Designing a minibinder against a Sel1 repeat protein

The target, a Sel1 repeat family protein from Avibacterium paragallinarum: MVLLSFTVLGATPVFSQLNEDLIEQAILSGGEPLQQAFEAADRGEWHKAAKLFPPLAEQGNVGAQFMLAAMFNEGMGVKQDFQQATKWYAKAAEQGLAEAQFSLANAYHEGKGVKTR

The starting binder, 82 residues long: DKKRKIKIAIEFLISARKLYRKVKKRINDGDDPDNPKLKILLLFLRNVIKILLRRLRRDYVDDDDDDEDVEELIEEFEEELD

The site is mostly helical, with a hydrophobic floor and an acidic rim. The binder's second helix lays Ile40, Phe44, Val48 and Ile51 along target Ile23, Ile27, Phe38, Phe66 and Met67, while binder Arg46 and Lys50 pair with target Asp42. The first helix covers target Phe102 with Ile8, Ala9 and Phe12. All structures and effects on binding described here are computed, not measured. Each variant is compared with the parent sequence, meaning the best design so far.

The first variant, N47Y with R54F, ranks far worse. In the parent, binder Asn47 hydrogen-bonds to the backbone of target Phe38 and Asp42, and binder Arg54 rests on target Met76. A tyrosine may be too bulky for the asparagine's place, but the variant cannot be positioned reliably, and either replacement could be responsible.

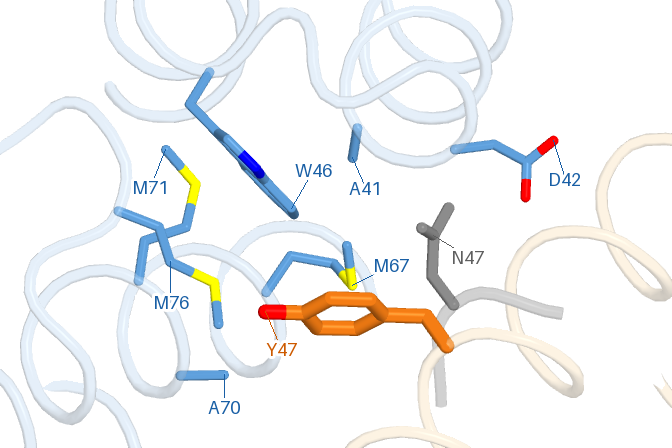
N47Y beside target Ala41, Asp42 and Met67, with the old side chain gray, the new one orange and target residues blue. In every panel, a dashed line is a polar contact in that particular model; some don't hold up in repeat predictions, and the text doesn't count them.

With L43A and K50I, predicted affinity is much lower. Binder Leu43 lies against target Glu39 and Asp42, and binder Lys50 holds Asp42 by both its carboxylate and its backbone. No dependable complex emerges, though alanine would cover less surface and isoleucine can make neither polar contact.

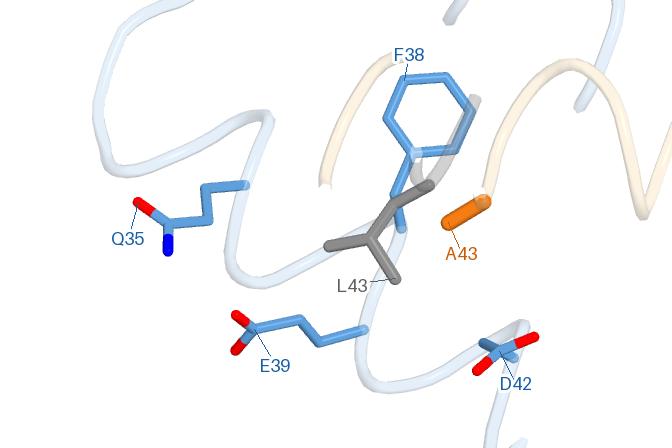
L43A with target Gln35, Phe38, Glu39 and Asp42.

Combining F44L, R46L, R54P and R58L is expected to reduce affinity greatly. The replacements remove a ring seated among target Ile23, Ile27, Phe38 and Gly63, give up salt bridges to target Asp42 and Glu74, and put a proline inside a helix. Any of these could hurt, and the model is too uncertain to say which does.

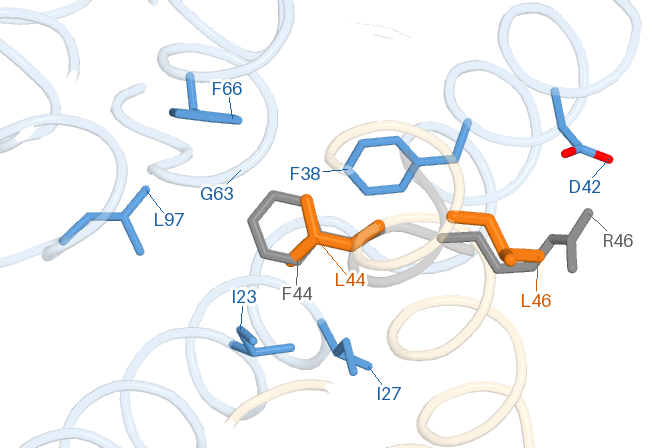
F44L and R46L with target Ile23, Ile27, Phe38 and Asp42.

D59L is predicted to be helpful and is carried forward. Asp59, on the binder's second helix, sits close to target Glu110, one negative charge facing another. The leucine makes no lasting contact, so the gain probably comes from relieving that repulsion.

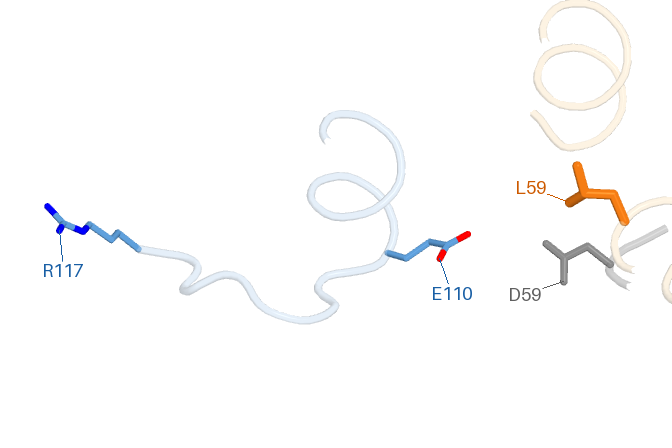
D59L near target Glu110 and Arg117.

K39Y leaves predicted affinity about the same. Binder Lys39 only grazes target Gln35, whereas the tyrosine lies against it and hydrogen-bonds to target Glu39. The added contacts bring no clear benefit, and the parent sequence stays.

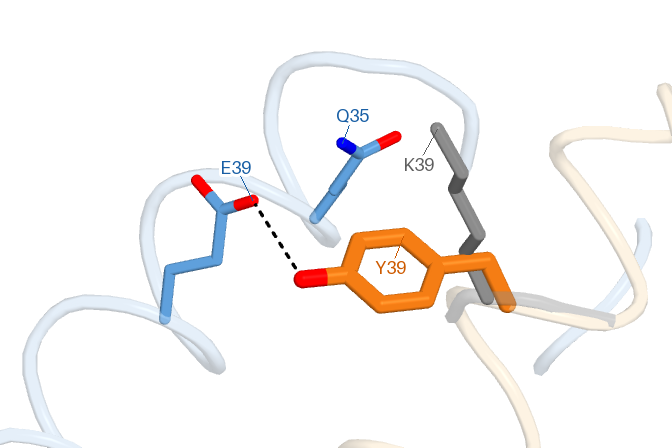
K39Y beside target Gln35 and Glu39.

Predicted affinity decreases sharply with R46H and K50H. Both original side chains form salt bridges with target Asp42. Histidine is shorter and mostly uncharged at neutral pH, so it probably cannot sustain them, although there is no trustworthy structure to confirm this.

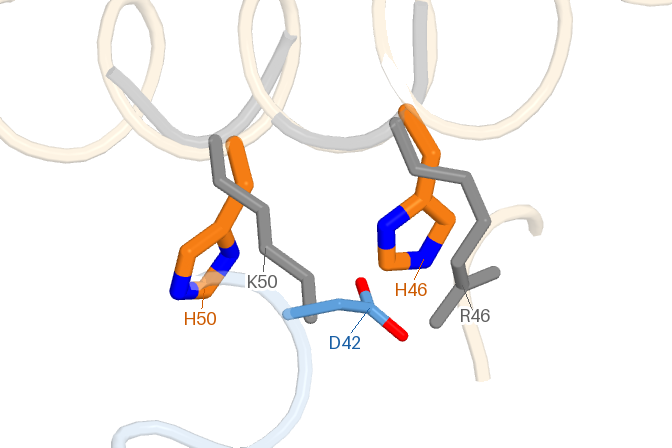
R46H and K50H near target Asp42, with the variant superimposed on the parent's pose.

The variant with S15T and L43M ranks worse. On the first helix, Ser15 touches target Gln17 and hydrogen-bonds to the backbone of target Leu18; threonine exchanges these for contact with target Phe15. Binder Met43 keeps target Asp42 but loses the leucine's contacts with Phe38 and Glu39. Either loss could explain the decline.

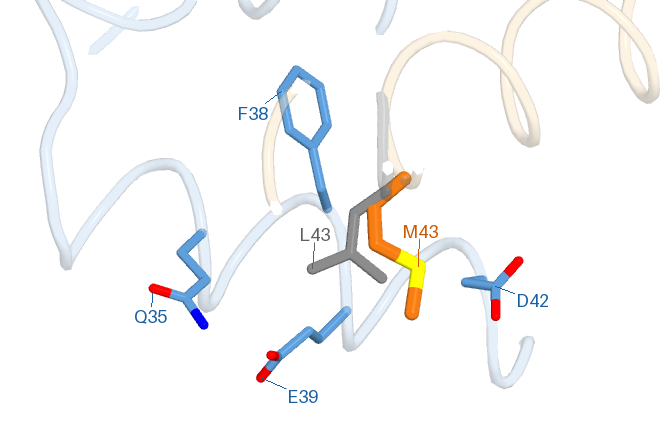
L43M with target Phe38, Glu39 and Asp42.

Together, K5R and L41K are expected to enhance affinity, and both enter the parent sequence. Binder Arg5 keeps the salt bridge to target Glu110 and also reaches His109. Binder Leu41 was a hydrophobic group against target Glu24; lysine pairs with that acid and lays its aliphatic stem on target Ile23 and Ile27. This seems well suited to the border between floor and rim, even though binder Arg26 loses its own bridge to Glu24. The two contributions cannot be separated.

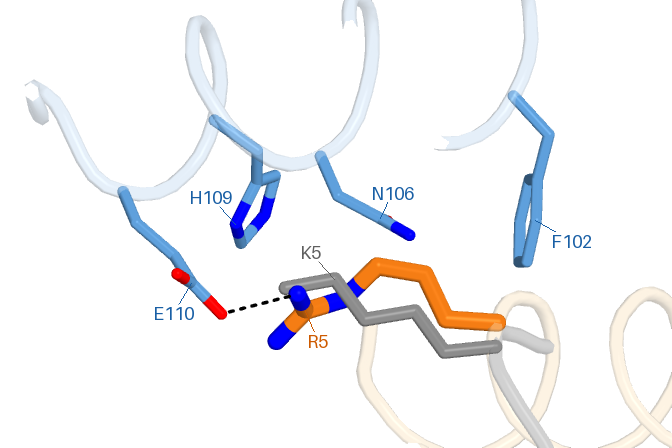
K5R with target Phe102, Asn106, His109 and Glu110.

K37A with L43V is predicted to be very harmful, and gives no reliable binding geometry. In the parent, binder Lys37 leans on target Leu28, and binder Leu43 spans target Phe38, Glu39 and Asp42. The shorter side chains may fail to reach these partners.

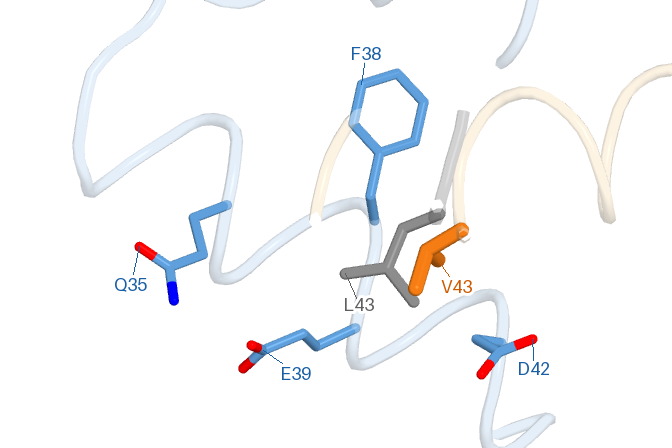
L43V with target Phe38, Glu39 and Asp42.

Predicted affinity increases with V48M and R55Q, and both are kept. Binder Met48 retains the valine's contacts with target Phe66 and Glu99 and extends to Leu18. Binder Gln55 hydrogen-bonds to target Tyr89 and Ser103 just as the arginine did, so a charge seems unnecessary there. Elsewhere, binder Arg5 trades its salt bridge for a hydrogen bond to target Asn106. Fuller packing by methionine is a plausible cause, but neither replacement is tested alone.

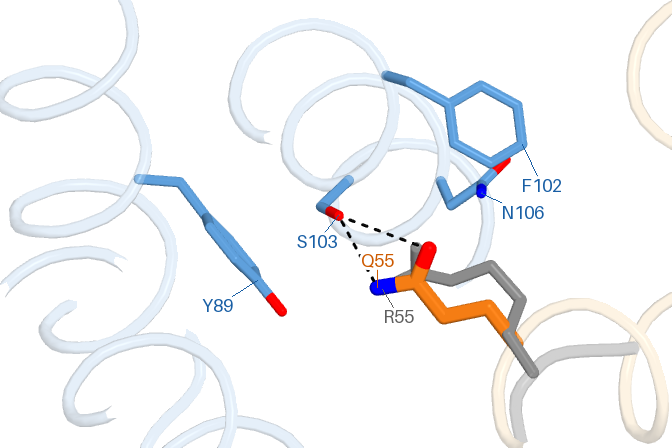
R55Q with target Tyr89, Phe102, Ser103 and Asn106.

I51V is predicted to be harmless, without a gain that would change the parent. Valine touches the same target residues as isoleucine, Phe66, Met67 and Ala70, suggesting that this patch can spare one carbon.

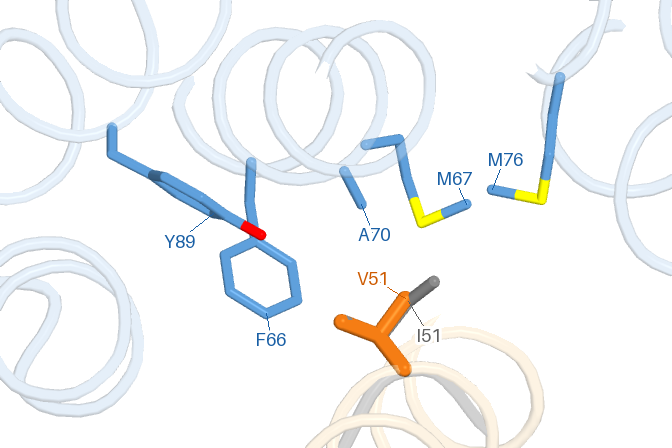
I51V against target Phe66, Met67 and Ala70.

Pairing K37V with I51V also ranks about level with the parent, and neither is adopted. Binder Val37 keeps target Ile27 while losing Leu28, and binder Val51 sits as before. Lysine thus looks dispensable at position 37, which casts some suspicion on L43V in the earlier pair, although alanine is smaller than valine.

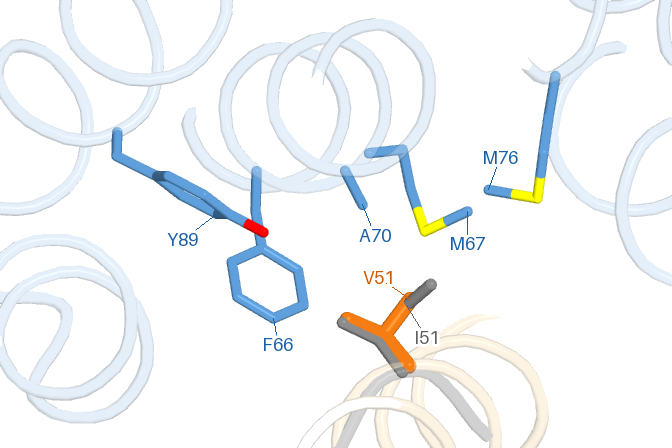
I51V with target Phe66, Met67, Ala70 and Met76.

For R46K with N47L, predicted affinity is lower. Binder Lys46 preserves the salt bridge to target Asp42. Binder Leu47 adds contact with target Ala41, but cannot make the asparagine's hydrogen bonds to the target backbone. Their loss is the likelier cause, though binder Arg5 also slips away from target Phe102 and Asn106.

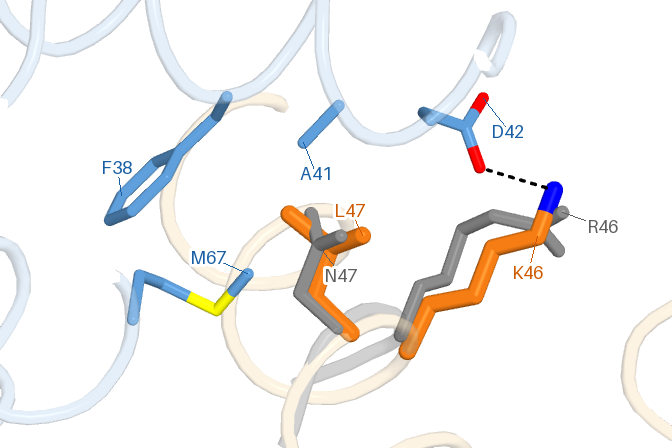
N47L and R46K with target Phe38, Ala41, Asp42 and Met67.

I40K and L43I together are expected to reduce affinity. Binder Lys40 still meets target Ile27 and Gln35 but no longer Gly31, and binder Ile43 loses target Glu39. Since isoleucine and leucine differ only in branching, shape may matter at position 43, but the new charge at position 40 could equally be at fault.

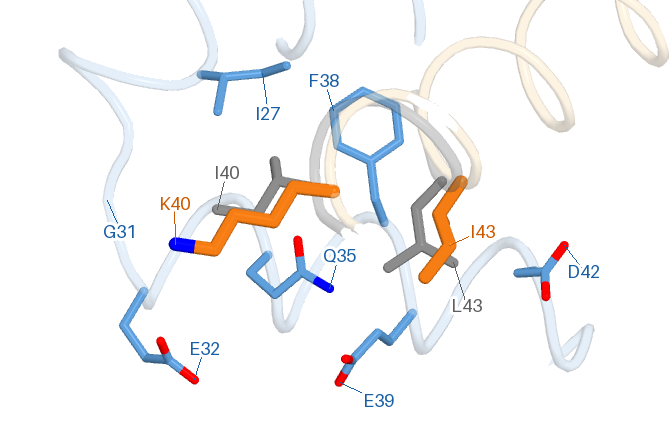
I40K and L43I with target Ile27, Gly31, Gln35 and Glu39.

On its own, I40N ranks worse. The asparagine stays against target Ile27 and Gln35 and even hydrogen-bonds to the backbone of Gly31, while binder Arg46 packs less closely on target Asp42. The new bond apparently does not repay the cost of putting an amide where a hydrophobic side chain sat.

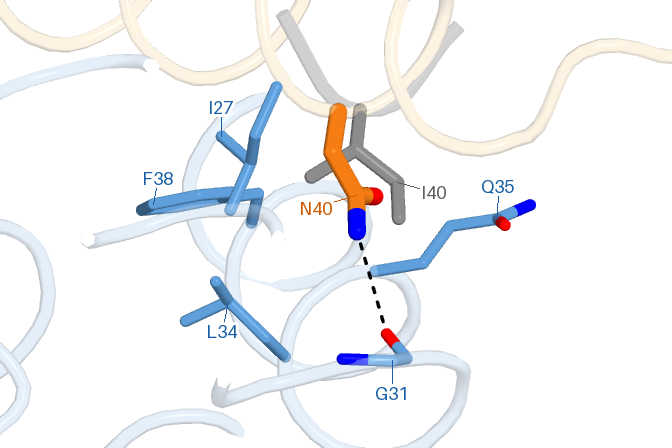
I40N with target Ile27, Gly31 and Gln35.

Predicted affinity is higher with K2R, F12M, S15N and K39Y, and all four are carried forward. Binder position 2 has no persistent target contact with either residue. Binder Met12 keeps the ring's contacts with target Ser16, Ala98, Glu99 and Phe102, but gives up target Phe15, which binder Ile8 now touches. Binder Asn15 hydrogen-bonds to the target backbone at Ser16 instead of Leu18. Binder Tyr39 again engages target Gln35 and Glu39. Because K39Y alone was neutral in an earlier parent, the first helix may supply the gain, but no single replacement can be credited.

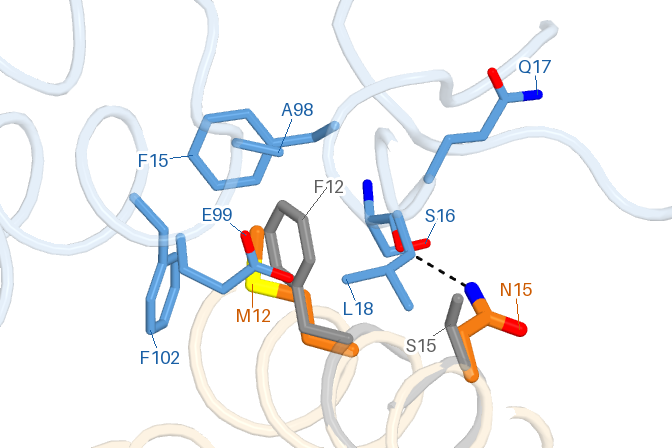
F12M and S15N with target Phe15, Ser16, Leu18 and Phe102.

R54I with D63P makes little difference to predicted affinity, so the parent stands. Binder Arg54 only brushes target Glu74 and Met76, and isoleucine settles against Glu74. Binder position 63 is in a loop and engages the target in neither version. The tolerance at position 54 hints that N47Y was the costlier half of the first variant.

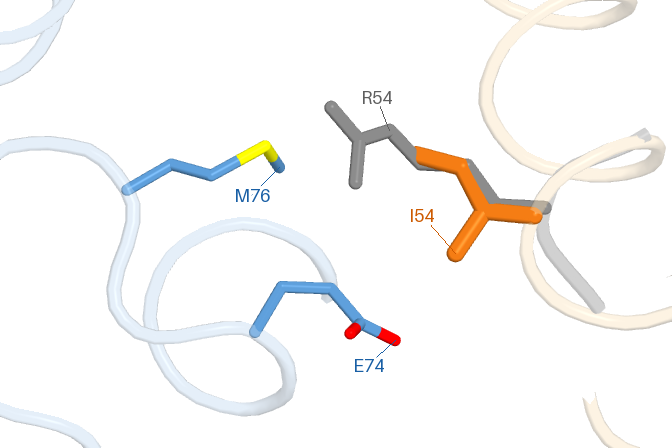
R54I beside target Glu74 and Met76.

The best design carries K2R, K5R, F12M, S15N, K39Y, L41K, V48M, R55Q and D59L. It ranks far better than the start, and its interface is predicted with confidence. Its sequence is: DRKRRIKIAIEMLINARKLYRKVKKRINDGDDPDNPKLYIKLLFLRNMIKILLRQLRRLYVDDDDDDEDVEELIEEFEEELD

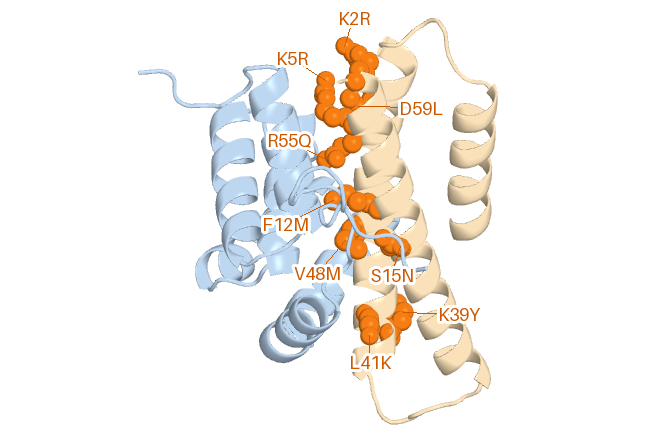
The final complex, with the target pale blue, the binder pale orange and side chains that differ from the start as orange spheres.

The predictions favor a binder whose second helix presents a hydrophobic stripe: Ile40 against target Ile27 and Gly31, Leu43 and Phe44 around target Phe38, and Met48 with isoleucine or valine at position 51 over target Phe66. Beside that stripe, they favor Asn47 for bonding to the target backbone, and a hydrogen-bonding residue such as Gln55 facing target Tyr89 and Ser103. On the first helix, Ile8, Ala9 and Met12 cover target Phe102, and Asn15 bonds to the target loop at Ser16.

The acidic rim is best matched by long, positive side chains, with binder positions 46 and 50 at target Asp42, position 41 at target Glu20 and Glu24, and position 5 at target Glu110, a salt bridge present again in the final model. The clearest things to avoid are an acid at binder position 59 and a polar residue at position 40. Replacing Leu43 or Asn47, or removing the charges facing target Asp42, also looks unfavorable, although that evidence comes entirely from variants with more than one replacement.